# Designing a nanobody against phage FluMu protein gp41

A proline in a surface loop, with helices close by, marked this site on phage FluMu protein gp41 from Burkholderiales. A series of nanobody variants was ranked against it, each made from the running best and compared with it. Structures and outcomes were all computed rather than measured, with each replacement judged by how a prediction rated the interface.

Target sequence: MPNFVGKFKKGMKIGKEVHMDYELREMTTEDMLEAEVEAPLSTPMNYKAAVAARQLVRVGSYEGPFTTGMVRKLHPVDFNELTMVGLDEVAKLGEDSSPSVETD

Starting nanobody: DVQLVESGGGLVQPGGSLRLSCAASGFTIRDYITGWFRQAPGKEREFIGAIYPRGSTTYYAISERGRFTISRDNSKNTLYLQMNSLRPEDTAVYYCAAFSPSLDEPPSRESLGYWGQGTLVTVSS

Structure prediction before any mutation:
């Protein structure tokens, strides 16, 4: 599967520059399980950050490594988008003819 | 008494291979982001690749051509860098490093983390 390429609204600071472009690889079961060891599901936002850190391939010209701490520093609008991207792809692949589900 | 010690550097001809080792003591490397950097004379320290805690997830600099492979042996508390098809431009001091996943900035020479002393790799005929 090709990686997802997206744009932050506020960006991630890398050194003295703020970068808007990011690239995510597909989430794996190992990403989920290893993130759970790092940040338990009783802290679901921290868990999401740990998963996203594993999925990030690139931000601007920076090629990694990415840390959970770096994801935690994102503006909330970017954090929410980044952590939802992989879930949206999985949800679409598994979607059946179901009633719509509202989320807050 | 935290320490990272690189070994395996030396002189190698172009096209050759070399395996670097990084033995850790005073901490358990499986719990850290661990990886390799290098610094050629007159250049900034450059990221090569890293391996995530506990699992097999690895990152490599996108500009790498797939010649380098990172692995970790948790029973020996040791990180490895396998380098193949070496070229003169690979000449550098190679460093291993360990960083907490909670680090809030890109891992670099100035970052809070554990660094080895480096091992010199020279590629020349």
């Amino acid at each position: 599967m090709p990686n997802f390429v997206g744009k932050f609204k506020k960006g991630m600071k890398i050194g003295k520059e703020v970068h808007m472009d990011y690239e995510l690889r597909e989430m794996t079961t190992e990403d989920m399980l290893e993130a759970e060891v790092e940040a338990p599901l009783s802290t679901p936002m921290n868990y999401k950050a740990a998963v996203a850190a594993r999925q990030l391939v690139r931000v601007g010209s920076y090629e990694g490594p990415f840390t959970t701490g770096m994801v935690r520093k994102l503006h909330p609008v970017d954090f929410n988008e980044l952590t939802m991207v992989g879930l949206d792809e999985v949800a679409k692949l598994g979607e059946d003819s179901s009633p719509s589900v509202e989320t807050d | 008494d935290v320490q990272l010690v690189e070994s395996g550097g030396g002189l190698v001809q172009p096209g050759g291979s070399l395996r670097l080792s990084c033995a850790a003591s005073g901490f358990t490397i499986r719990d850290y982001i661990t990886g390799w950097f290098r610094q050629a004379p007159g250049k900034e320290r450059e990221f090569i690749g890293a391996i995530y805690p506990r699992g097999s997830t690895t990152y490599y600099a996108i500009s790498e051509r797939g010649r380098f492979t990172i692995s970790r042996d948790n029973s020996k508390n040791t990180l490895y860098l396998q380098m193949n098809s070496l070229r003169p431009e690979d000449t550098a001091v190679y460093y291993c490093a360990a960083f907490s996943p909670s680090l809030d900035e890109p891992p670099s020479r100035e970052s809070l983390g554990y660094w080895g002393q480096g091992t010199l790799v020279t590629v020349s005929s």

Numbering ran sequentially along each chain, without an antibody scheme. That proline was target Pro65, and its loop met the starting binder's framework and all three binding loops, CDR1 to CDR3.

1. The first step combined D31N and S102D, and the predicted effect was positive. In CDR3, binder Ser102 had only grazed target Gly69, whereas Asp102 formed a salt bridge with target Arg72. Binder Tyr59 also gained contacts with target Val57 and Glu63. Position 31 in CDR1 had no steady contact either way, so the charge pair seemed the likelier cause, though it was not isolated. Both replacements were kept.

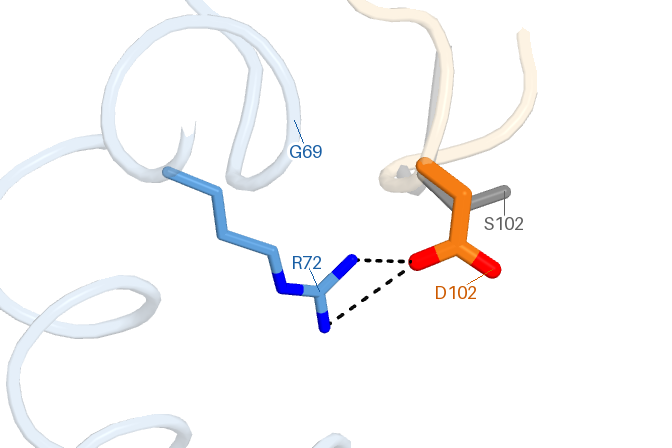
Close-up of S102D with target Gly69 and Arg72, showing the old side chain in gray, the new one in orange and target residues in blue. The close-ups each come from a single predicted structure, whose polar contacts are dashed; the text goes by what most predictions agree on, which may be fewer bonds.

2. With Y52F and P106M, computed binding stayed about level, and neither was adopted. Without its hydroxyl, CDR2 residue 52 lost hydrogen bonds to the backbone of target Ala53 and Phe66, but its ring lay against target Ala53 and Arg54. In CDR3, Met106 kept the proline's contacts with target Ile14 and Tyr62 while losing Met70.

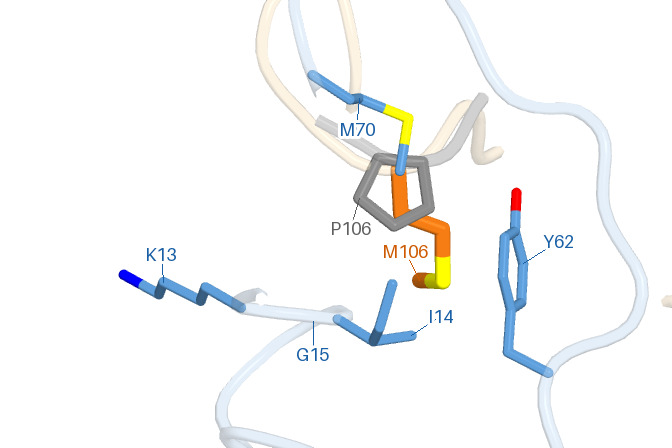
Close-up of P106M with target Ile14, Tyr62 and Met70.

3. Pairing Y52F with S100Y ranked far worse, and the binder could no longer be placed reliably. Its Ser100, in CDR3, had only brushed target Thr67. A bulky ring there may have disturbed the loop just as residue 52 lost its hydroxyl, but no dependable structure could confirm this.

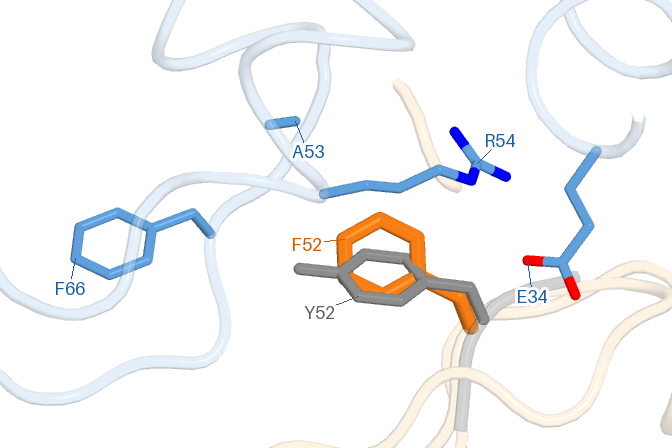
Close-up of Y52F with target Ala53, Arg54 and Phe66.

4. The CDR3 replacements D104Q and E105W were strongly disfavored by the calculation. Binder Asp104 had rested against target Gly69 and Lys73, while Glu105 had skimmed target Met70. No trustworthy arrangement emerged for the variant. Removing negative charge near a lysine, adding a large indole, or both could have been responsible.

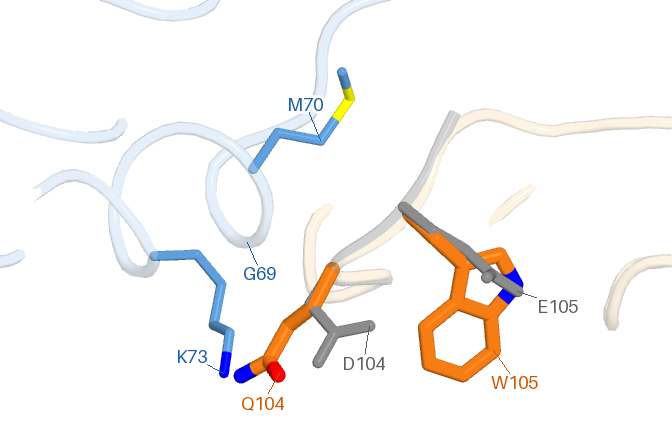
Close-up of D104Q and E105W with target Gly69, Met70 and Lys73.

5. Computed binding went down with P53A and D102S. Serine at binder position 102 gave up the salt bridge to target Arg72, while CDR2 residue 53 remained in only faint contact with target Arg54. Binder Thr57 also lost its hydrogen bond to target Glu34. The missing charge pair was a plausible cause, consistent with step 1.

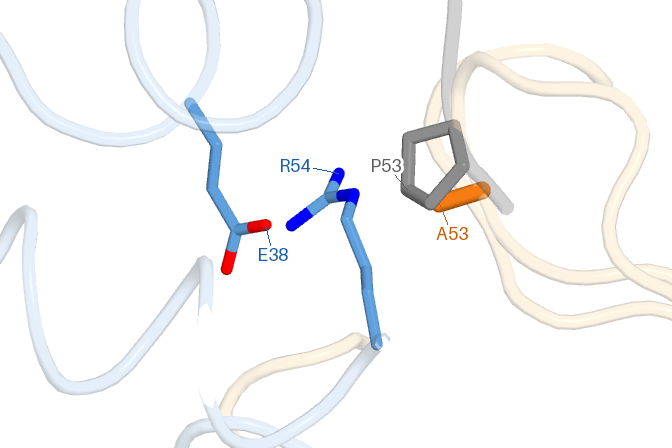
Close-up of P53A with target Glu38 and Arg54.

6. On its own, S100A had a negative predicted effect. Both side chains scarcely reached target Thr67, yet binder Ser56 and Thr57 lost hydrogen bonds to target Glu34, and the salt bridge to target Arg72 disappeared. The serine hydroxyl may therefore have helped indirectly, by supporting the shape of CDR3.

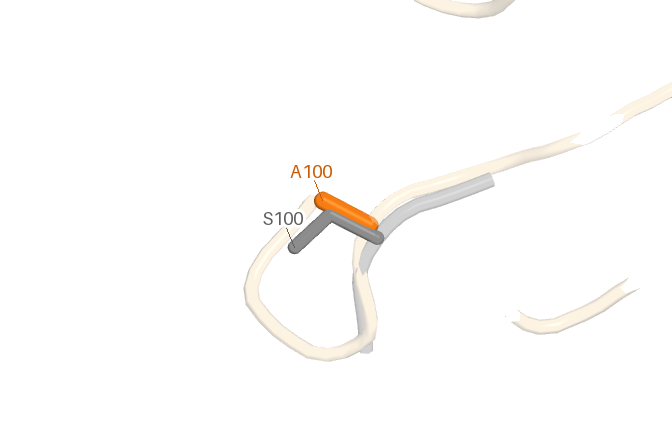
Close-up of S100A, with no target residue near enough to be drawn.

7. The variant carrying I33L and L103D was predicted to bind more weakly. In CDR1, residue 33 shifted its packing from target Thr67 to Pro65. In CDR3, Asp103 kept the leucine's backbone hydrogen bond to target Thr67 but lost the one to Met70. Either the altered branching or the added charge could have upset the fit.

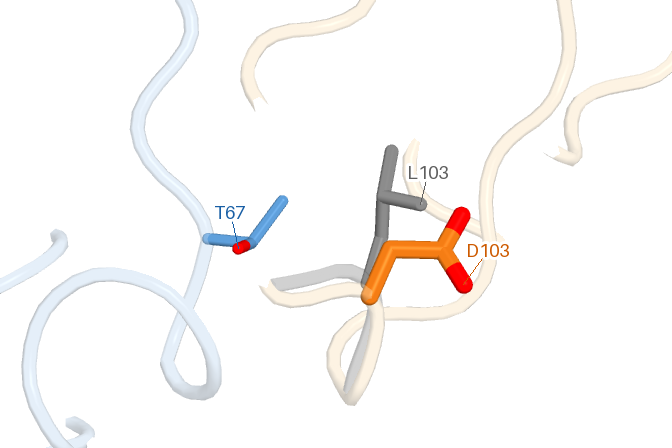
Close-up of L103D with target Thr67.

8. Together, P53A and P106A ranked better and entered the running best. Binder Ala53 made a backbone hydrogen bond to target Arg54, which the proline had hardly touched, and binder Tyr52 gained one to that arginine's backbone. Binder Ala106 still lay against target Ile14 and Tyr62, though no longer Met70, and binder Tyr59 moved from target Val57 and Glu63 to Pro65. Proline restricts the backbone, so removing it may have let either loop settle more comfortably.

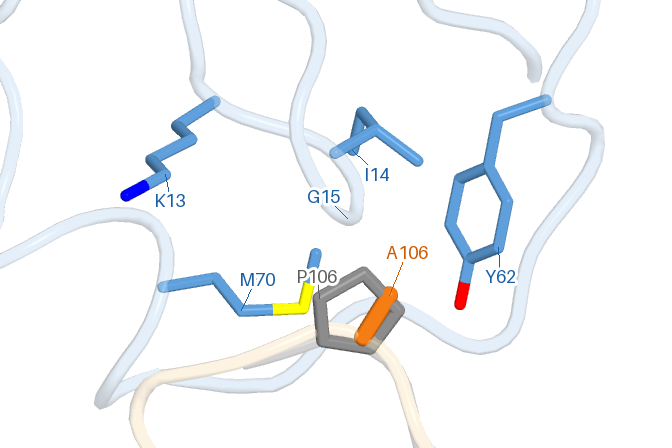
Close-up of P106A with target Ile14, Tyr62 and Met70.

9. The calculation disfavored T57H with L103S. Like the threonine, His57 in CDR2 only skirted target Arg25, Glu30, Asp31 and Glu34, and binder Ser103 preserved the leucine's backbone bonds. Elsewhere, binder Tyr52 switched its hydrogen bond from target Arg54 to Thr68, and binder Asp102 approached the similarly charged target Glu38. None of these shifts clearly explained the result.

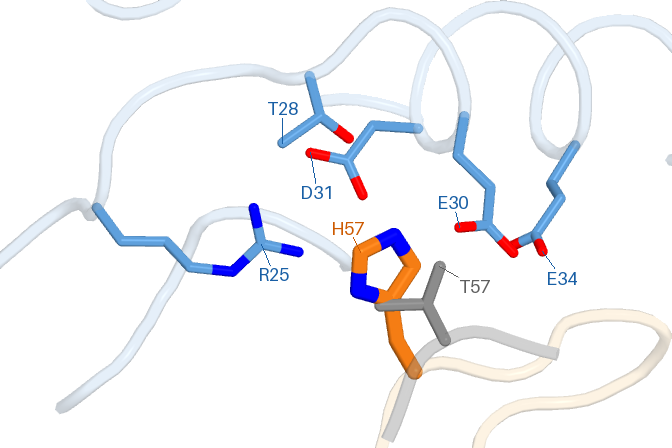
Close-up of T57H with target Arg25, Glu30, Asp31 and Glu34.

10. After I33R and Y52G, computed binding fell sharply. Binder Ile33 had packed against target Thr67; arginine instead hydrogen-bonded to the backbone of target Phe66 and brought positive charge near target Arg54. Glycine at binder position 52 gave up both packing and hydrogen bonding with that same arginine. Repulsion and the missing ring could each have contributed.

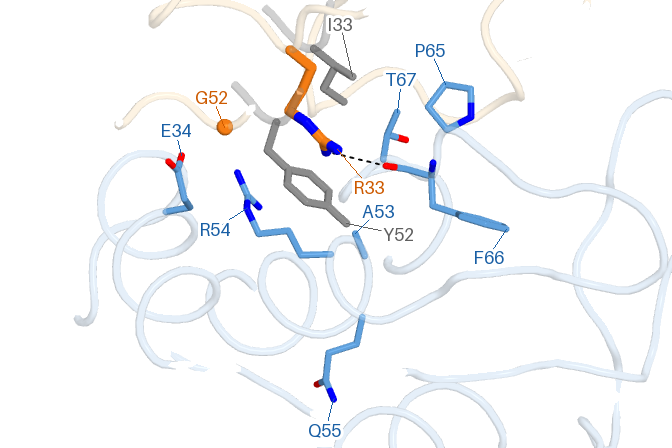
Close-up of I33R and Y52G with target Arg54, Phe66 and Thr67.

11. The single replacement F99R had a strongly negative predicted effect, leaving the binder's placement uncertain. Phe99 in CDR3 had made no steady target contact, so lost contacts offered no explanation. Its ring may have supported the nanobody's own structure in a way that a charged side chain could not.

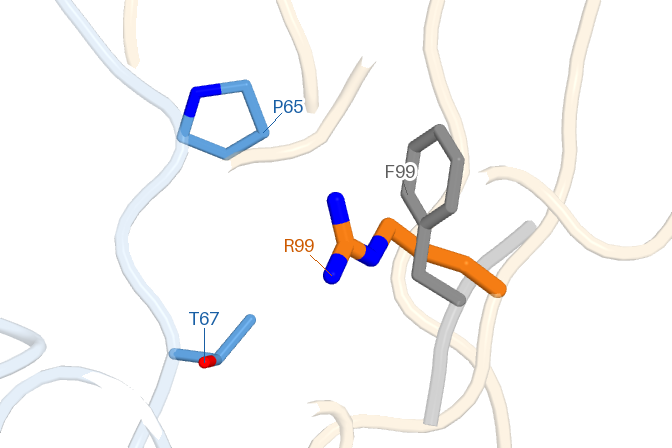
Close-up of F99R with target Pro65 and Thr67.

12. L103Q ranked worse. The backbone hydrogen bonds from binder residue 103 to target Thr67 and Met70 survived, although binder Tyr59 slipped off target Pro65. Aspartate, serine and glutamine at 103 had now all appeared in disfavored variants, with only glutamine tested alone. This suggested that leucine's hydrophobic side chain mattered, perhaps by organizing the loop.

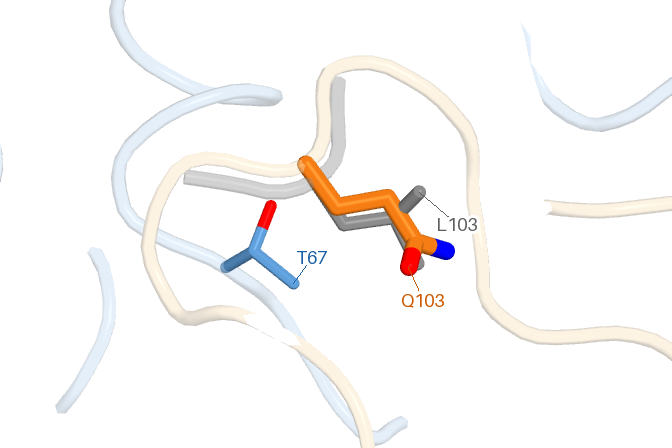
Close-up of L103Q with target Thr67.

13. The predicted effect of P101D was roughly neutral, so the proline stayed. Either residue at this CDR3 position lay against target Glu38 and made backbone-to-backbone hydrogen bonds with target Thr68 and Gly69. Those preserved bonds may explain why the design tolerated both an acid beside Glu38 and the loss of binder Ala53's bond to target Arg54.

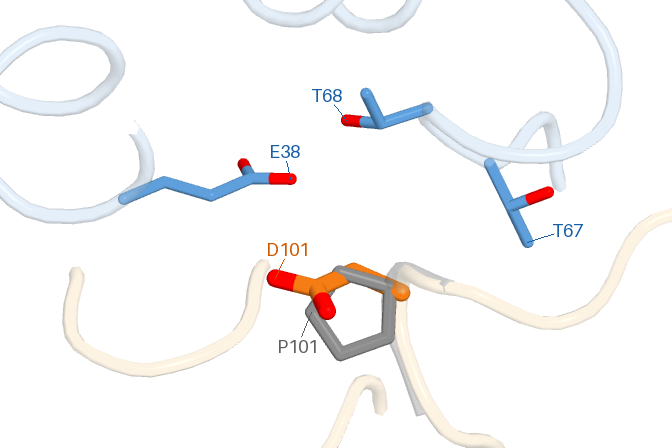
Close-up of P101D with target Glu38, Thr67 and Thr68.

14. With R54Y in CDR2, the nanobody was predicted to bind more tightly, and it became the running best. The binder's arginine had packed against target Val37, whereas tyrosine covered both Val37 and Glu38. A broad aromatic ring probably suited this helical surface better than a flexible, charged chain.

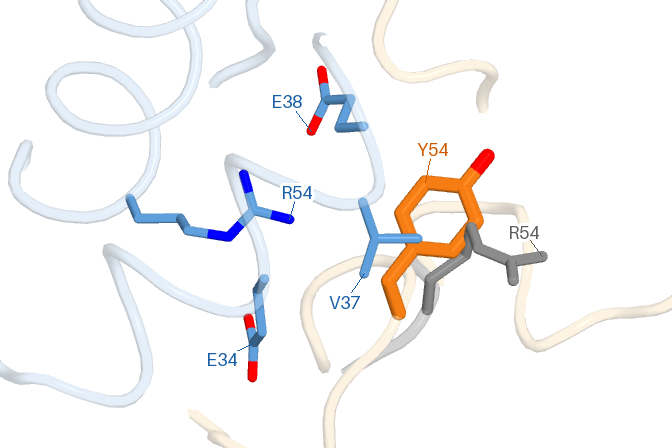
Close-up of R54Y with target Val37 and Glu38.

15. Tried alone, S100Y lowered computed binding. Binder Tyr100 came only as lightly against target Thr67 as serine had, so the contacts did not explain the drop. Since alanine was also disfavored, the position seemed to prefer a side chain that was both small and polar.

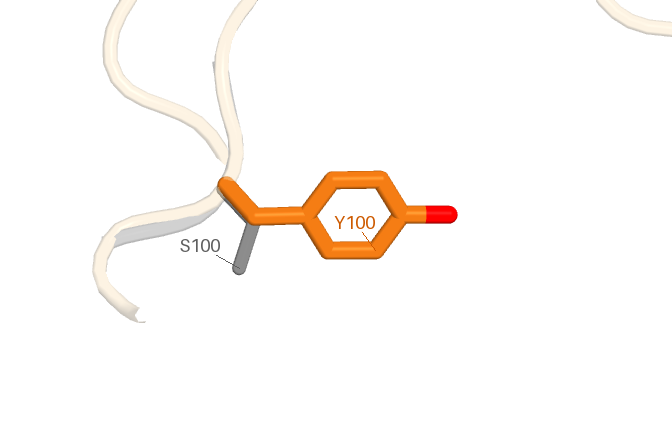
Close-up of S100Y, with no target residue near enough to be drawn.

16. Y54W and G55L together had a negative predicted effect. Binder Trp54 retained the packing against target Val37 and Glu38, while Leu55 leaned on target Leu33 and Glu34, where glycine had made only glancing contact. The added bulk may have crowded CDR2, or the loop may have needed glycine's backbone freedom.

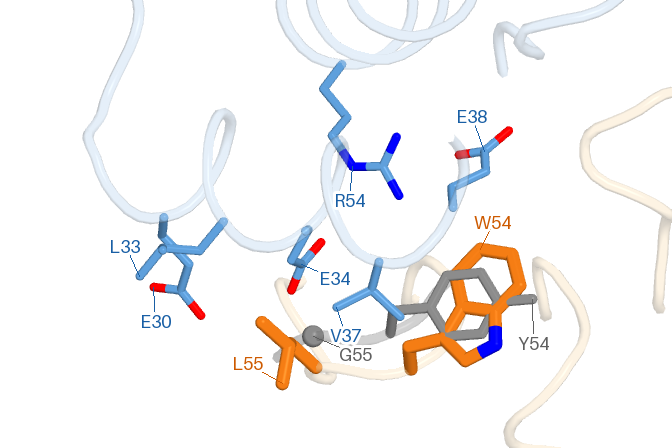
Close-up of Y54W and G55L with target Leu33, Glu34, Val37 and Glu38.

17. Restoring starting residues through Y54R and D102S ranked worse. Binder residue 54 lost its packing against target Glu38, and residue 102 lost its salt bridge to target Arg72. Removing the aspartate's charge from the vicinity of Glu38 apparently did not compensate, though the two replacements' effects could not be separated.

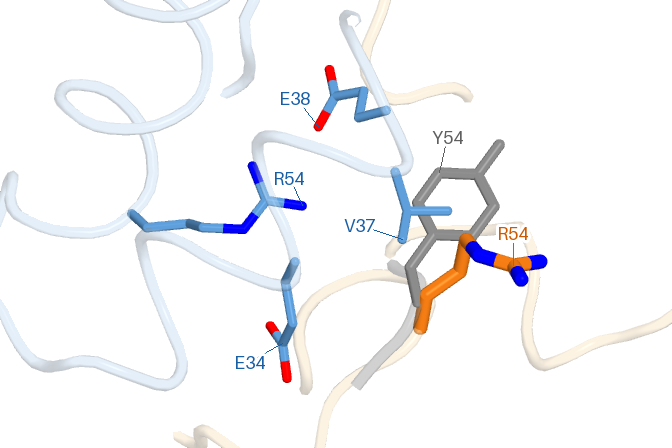
Close-up of Y54R with target Val37 and Glu38.

18. A106F with P107F was disfavored by the calculation. Binder Phe106 kept target Tyr62 but traded Ile14 for Pro65 and Met70. Binder Pro107 had nestled against target Pro65 and Thr67, whereas Phe107 merely grazed target Gly15. Adjacent large rings probably fitted this stretch of CDR3 poorly.

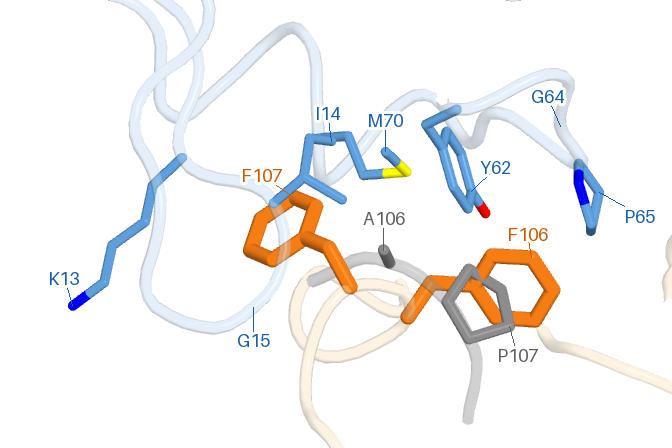
Close-up of A106F and P107F with target Ile14, Gly15, Tyr62, Pro65 and Met70.

19. A106P was predicted to weaken binding. The binder's proline kept alanine's contacts with target Ile14 and Tyr62 and even added Met70, so the cost may have come from backbone restriction. This step isolated one half of step 8, showing that the calculation favored alanine over proline here.

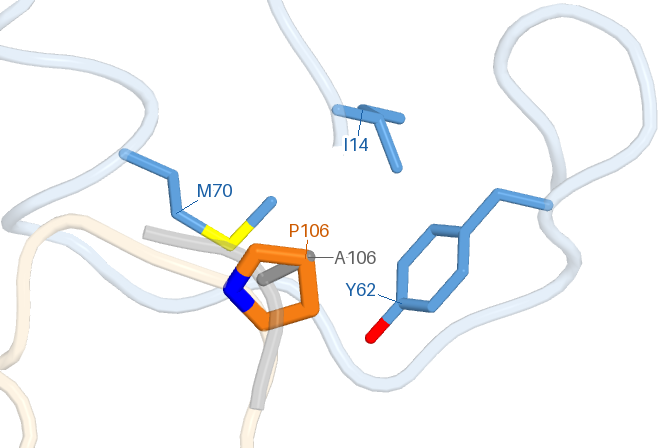
Close-up of A106P with target Ile14, Tyr62 and Met70.

The overall best was the design from step 14, carrying D31N, P53A, R54Y, S102D and P106A. It ranked far better than the start, and its interface was predicted with moderate confidence.

Final nanobody: DVQLVESGGGLVQPGGSLRLSCAASGFTIRNYITGWFRQAPGKEREFIGAIYAYGSTTYYAISERGRFTISRDNSKNTLYLQMNSLRPEDTAVYYCAAFSPDLDEAPSRESLGYWGQGTLVTVSS

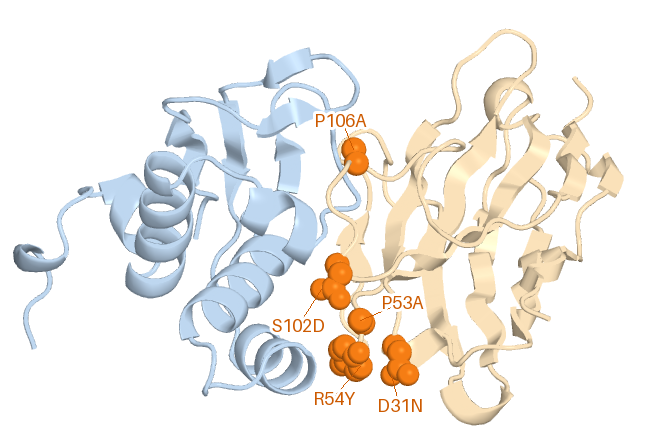
The whole final complex, with the target in pale blue, the binder in pale orange and side chains differing from the start as orange spheres.

The predictions favored a binder that wrapped the target's Glu63 to Thr67 loop in hydrophobic side chains: Ile33, Phe37, Phe47, Tyr59, Ile62 and Pro107. In CDR2, they favored an aromatic ring at 52 against target Ala53 and Arg54, and tyrosine at 54 across target Val37 and Glu38. In CDR3, the preferred design used backbone hydrogen bonds from positions 101 and 103 to grip target Thr67 through Met70, with aspartates at 102 and 104 facing target Arg72 and Lys73. Alanine suited binder position 106, beside target Ile14 and Tyr62.

The calculations also favored keeping binder Phe99, Ser100 and Leu103, although their side chains made little direct contact. They disfavored proline at binder position 106 and, within paired replacements, arginine at 33 with glycine at 52, removal of the acids at 104 and 105, and extra bulk at 54 and 55 or at 106 and 107.